The target is a SiaC family regulatory phosphoprotein domain-containing protein: MHLFIPQGDFSPAIYWDYTIIRLDIRGESTMENPQDFYAHLIDLLQPSLAANPCKKLELNLDLSYLNTGSQKSLYELFEFFIDQGLDAYINWWVDDAEDDYELQAIGDYTCDFPAFRVRVLQRA

The starting nanobody, numbered sequentially like the target: QVQLVESGGGLVQAGGSLRLSCGASGTTFGGNPMGWYRQASGKQRELVASISLSGKLNYADSVKGRFTISRDNAKNTVYLQMNSLKPEDTAVYYCKALLEVGDRLRTYWGQGTQVTVSS

Modelled complex:
């Protein structure tokens, strides 16, 4: 049981499996108005999360580029996960897991969310 | 160059009040998330109060009802009003913000301001 939103010209692909509480966001996010896209995503997630007693979330982020609006929307998505009481386990895919710039960027997104468990993974 | 600058710390008697301010230079706070943290000697830095990106206010349990965080975007300043201060509130207080610089959000910390509450 899952929802799939295919990649658009400026929007990432979304895979949501509400039986195992797994969310994948893959590709680039360069939309001019990303808040509309990510607010719609939250609306799609919320009924399944409200109905499911499991509070563990597997999040797979394989995002090659995020414009600043998308970065803010990702932060709002993390706030939503906290508000839902989720234990988030994040697999964060990067091109170079030893690149200080990429590691610092991940830290900037996640430092307000110390309860999240983040694992940085290198793309093949 | 982006900097966060705290002010308003000092020595105060137990039961007293202080108002901390955090200003930004080189950028604006806008609606970006920010908060106040504190670190007592020999302890880990802890969240005191924050304003989320959506504008939601959060407080540590130890300060609820005594501390109030607020933001004035016209003055590019965030405040922490601290009432009914206790000796255990003694710490260095840090302002922290997630700010837009170029095409990326980045975390910035202030240098800290000392708050000392005497019995």

All structures and binding effects described here are computed predictions rather than measurements.

## Position 34

What does M34V, in the binder's CDR1, do? It is predicted to be neutral, so the starting design remains the template, the best so far. Neither side chain keeps a contact with the target, which may explain the tolerance.

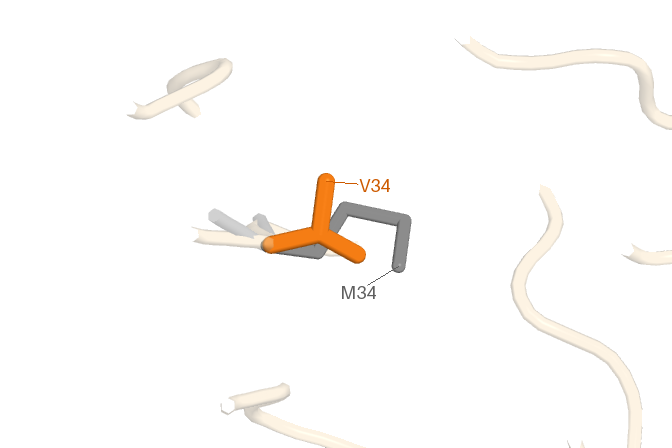
M34V, with the old side chain gray and the new orange; target residues, blue elsewhere, are too distant to draw. These views use one predicted model apiece and draw its polar contacts as dashes; the description keeps to bonds found in a majority of the models.

## Position 105

How does L105Y fare in CDR3? The mutation is predicted to be very harmful. Leucine rests against target Q71 and K72 while its backbone hydrogen-bonds to Q71. With tyrosine, the binder cannot be placed reliably; perhaps the ring is too bulky.

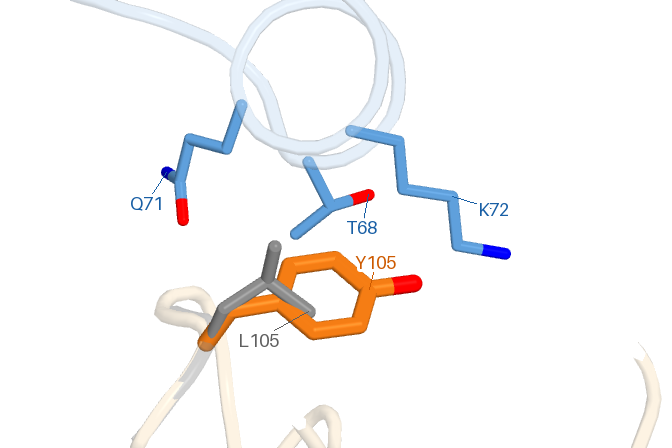
L105Y beside target T68, Q71 and K72.

## Positions 53 and 105

What about L53I/L105R? This design is predicted to be strongly deleterious, and its binding position is uncertain. In the template, CDR2's L53 lies against target K72, Y75 and E76. Isoleucine's branching may fit poorly there, or arginine may repel target K72, but the two effects cannot be separated.

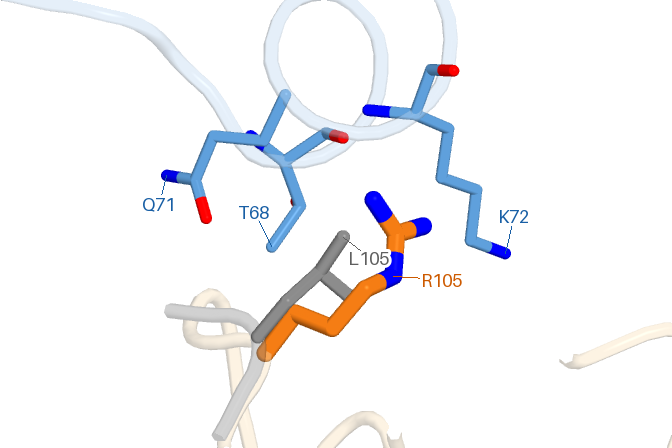
L105R laid onto the earlier design's pose, with target T68, Q71 and K72.

## Position 53

What happens with L53N alone? It is predicted to be very harmful, leaving no dependable model of the complex. Asparagine is about leucine's size but polar, so it probably makes a poorer partner for the target's Y75 ring and the hydrocarbon stretch of K72.

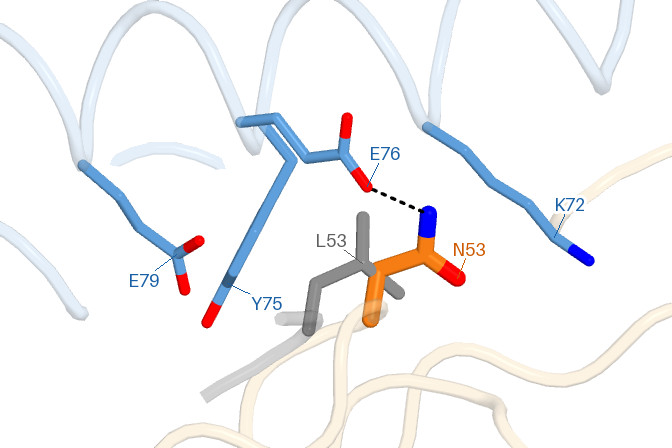
L53N beside target K72, Y75, E76 and E79.

## Position 52

And S52Y, one residue over? This is predicted to be beneficial and becomes the template. Serine only grazes target E79, whereas tyrosine lies against Y75, E79 and F113. Covering this partly aromatic patch plausibly outweighs losses elsewhere, including binder N32's hydrogen bond to target K72.

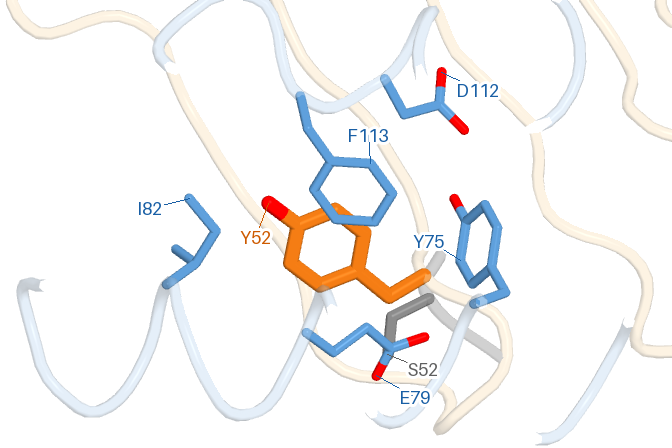
S52Y among target Y75, E79, I82, D112 and F113.

## Positions 52 and 102

Where does Y52E/G102H lead? The pair is predicted to be strongly deleterious. Glutamate gives up the contacts with target Y75 and F113 and brings negative charge close to E79 and D83. Binder H102 finds no lasting partner, where glycine only brushes target T68. Repulsion and lost packing at 52 are the likelier causes, though that mutation is not tested alone.

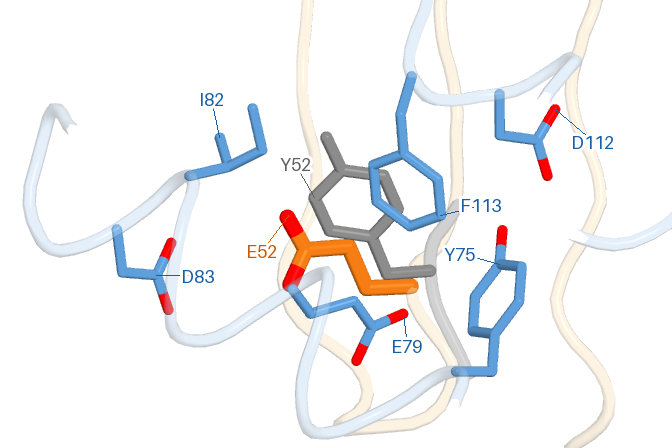
Y52E among target Y75, E79, I82, D83, D112 and F113.

## Positions 104 and 105

How does CDR3 take R104I/L105Q? The design is predicted to be very harmful and has no trustworthy placement. In the template, R104 touches target Y101 and A105 and forms a salt bridge with D108, which isoleucine cannot make. Glutamine may also replace leucine's nonpolar contact with target Q71 and K72 poorly.

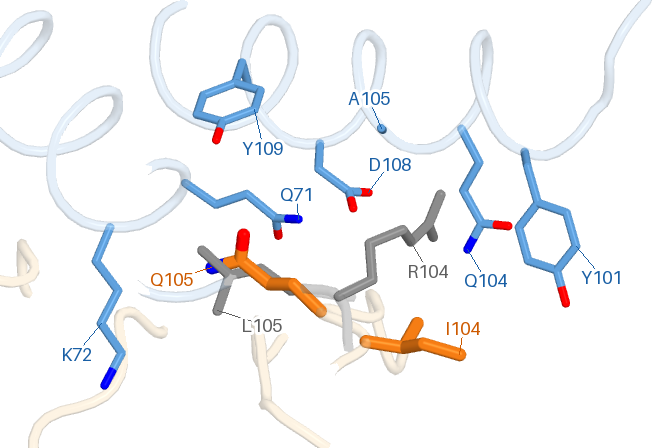
R104I/L105Q with target Q71, K72, Y101, Q104, A105, D108 and Y109.

## Positions 52 and 56

What would you expect of Y52L/K56R? Together they are predicted to be helpful, and both enter the template. Leucine keeps contact with target E79 and F113, trading Y75 for D112. Lysine forms a salt bridge only with target D83, while arginine's broader charged group reaches E79 too. Binder S50 and N58 also gain hydrogen bonds to target D112. The pair seems to suit this acidic patch, though neither mutation can take sole credit.

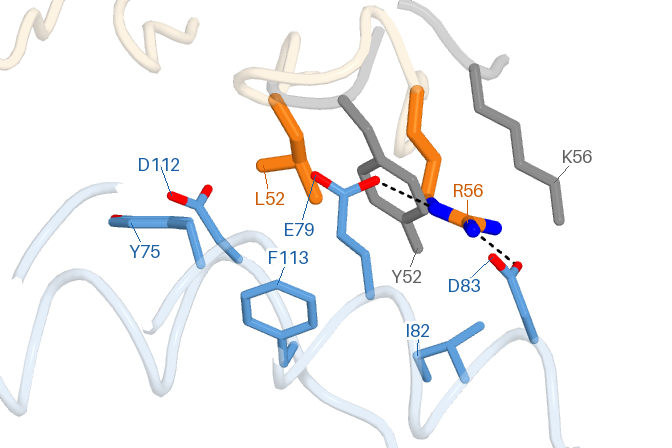
Y52L/K56R among target Y75, E79, I82, D83, D112 and F113.

## Positions 33 and 106

What comes of P33S/R106F? It is predicted to be strongly deleterious. Proline's contact with target Y75 gives way to serine's hydrogen bonds with Y75 and D112. Binder 106 leaves target Y101 and merely skims D108, and binder R56 loses its bridge to target E79. The new hydrogen bonds apparently fail to repay these losses.

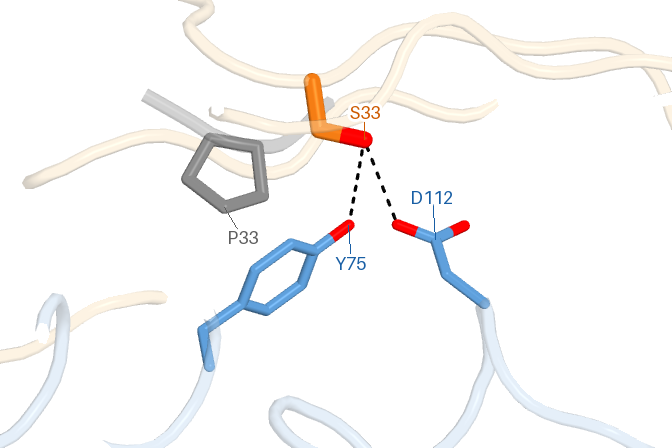
P33S beside target Y75 and D112.

## Positions 101 and 106

And if the pair is V101R/R106F? This design is predicted to be beneficial and becomes the template. The contacts do not explain why: binder 101 has no stable partner before or after, and both side chains at 106 rest on target Y101. The result casts suspicion on P33S in the previous design, although R106F is never tested alone.

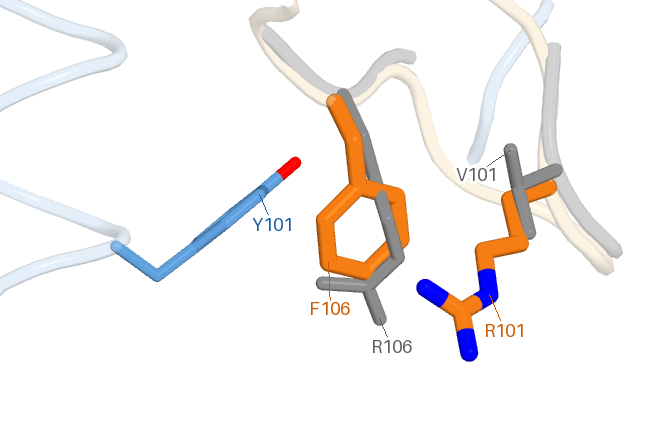
The binder's V101R/R106F, with target Y101.

## Positions 100 and 104

What does E100Q/R104L do? Removing these two charges is predicted to be very harmful. Glutamine still touches target T68 but loses the salt bridge to K72. Leucine retains target Y65 and the backbone hydrogen bond to T68, but no longer reaches target Y101. Either loss could matter.

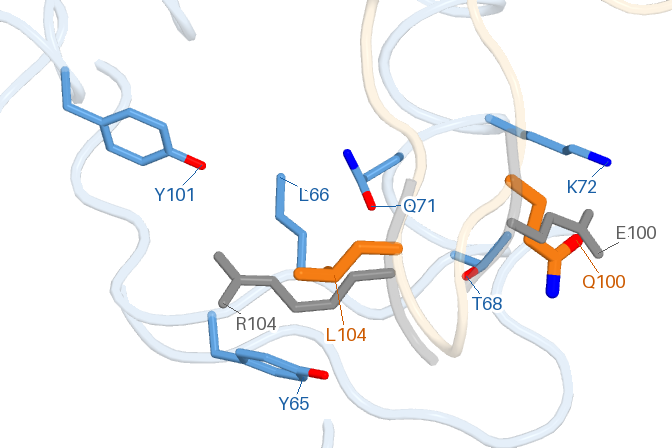
E100Q/R104L with target Y65, L66, T68, Q71, K72 and Y101.

## Positions 52 and 53

How do two rings, L52F/L53F, suit CDR2? They are predicted to be harmful. Both phenylalanines gain contact with target Y75, but position 52 leaves target D112. Binder S50's hydrogen bond to target D112 and binder R56's bridge to target E79 also disappear, suggesting that the added bulk disturbs neighbouring polar contacts.

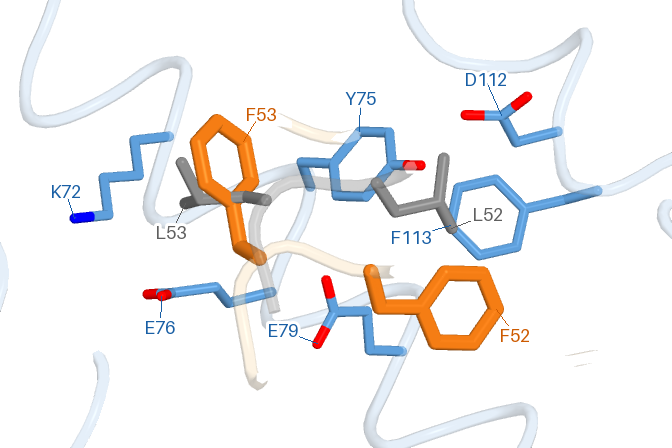
L52F/L53F with target K72, Y75, E76, E79, D112 and F113.

## Positions 50 and 107

What follows from S50T/T107L? The combination is predicted to be deleterious. Binder T50 touches target D112 without serine's hydrogen bond. Binder L107 sits against target D108 and C111 and bonds to D108 through its backbone, but lacks threonine's side-chain hydrogen bond. These carboxylates may prefer well-placed hydroxyls to extra carbon.

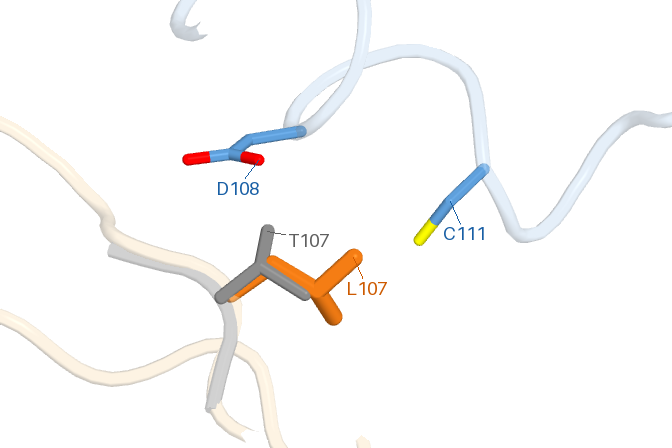
T107L with target D108 and C111, the old binder laid onto the new pose.

## Positions 53 and 104

What about L53M/R104K? These conservative mutations are predicted to be very harmful. Methionine keeps target K72, exchanges E76 for Y75 and adds a backbone hydrogen bond to E79. Lysine retains arginine's contacts with target Y65, T68 and Y101. Nothing in those contacts accounts for so large a setback.

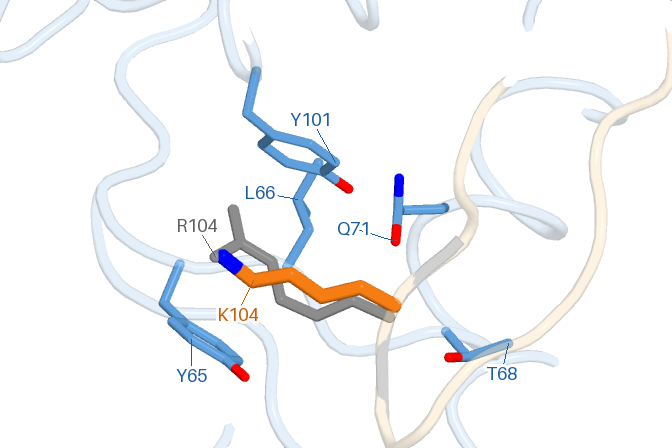
R104K beside target Y65, L66, T68, Q71 and Y101.

## Positions 33 and 54

How does P33D/S54D turn out? It is predicted to be strongly deleterious, with the binder's placement left unresolved. In the template, P33 touches target Y75 and S54 hydrogen-bonds to target E79. The aspartates would add negative charge near target E79 and D112, so repulsion is a reasonable guess.

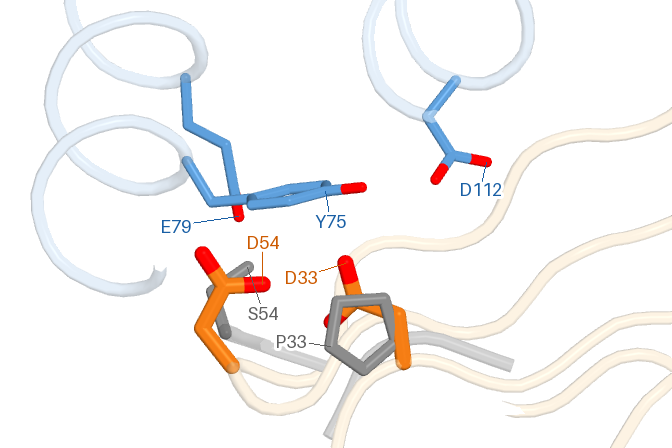
P33D/S54D laid onto the earlier design's pose, with target Y75, E79 and D112.

## What this target wants

The best design carries S52L/K56R/V101R/R106F and is predicted to bind far better than the start, with a confidently modelled interface: QVQLVESGGGLVQAGGSLRLSCGASGTTFGGNPMGWYRQASGKQRELVASILLSGRLNYADSVKGRFTISRDNAKNTVYLQMNSLKPEDTAVYYCKALLERGDRLFTYWGQGTQVTVSS

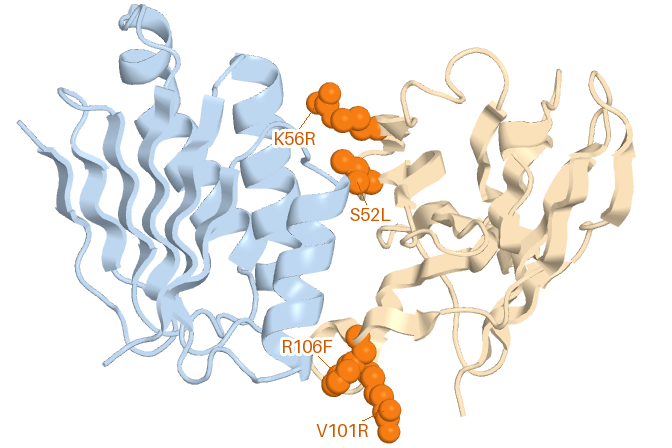
The final complex, with the target pale blue, the binder pale orange and side chains that differ from the start as orange spheres.

Around target Y75 and F113, the predictions favor nonpolar binder side chains: proline at 33, leucine at 53, and leucine or tyrosine at 52. Facing the target's acidic E79, D83 and D112, they favor arginine at binder 56 and small hydrogen-bond donors at 50, 54 and 58.

In CDR3, they favor keeping E100 paired with target K72, R104 against target Y65 and Y101, L105 against target Q71 and K72, and T107 bonded to target D108. Binder R101 and F106 are favored together, for unclear reasons.

The predictions argue against acids at binder 33, 52 and 54, paired phenylalanines at 52 and 53, and replacing L53 or L105. The warning about those leucines is firmest, since single mutations support it; the others rest on paired changes.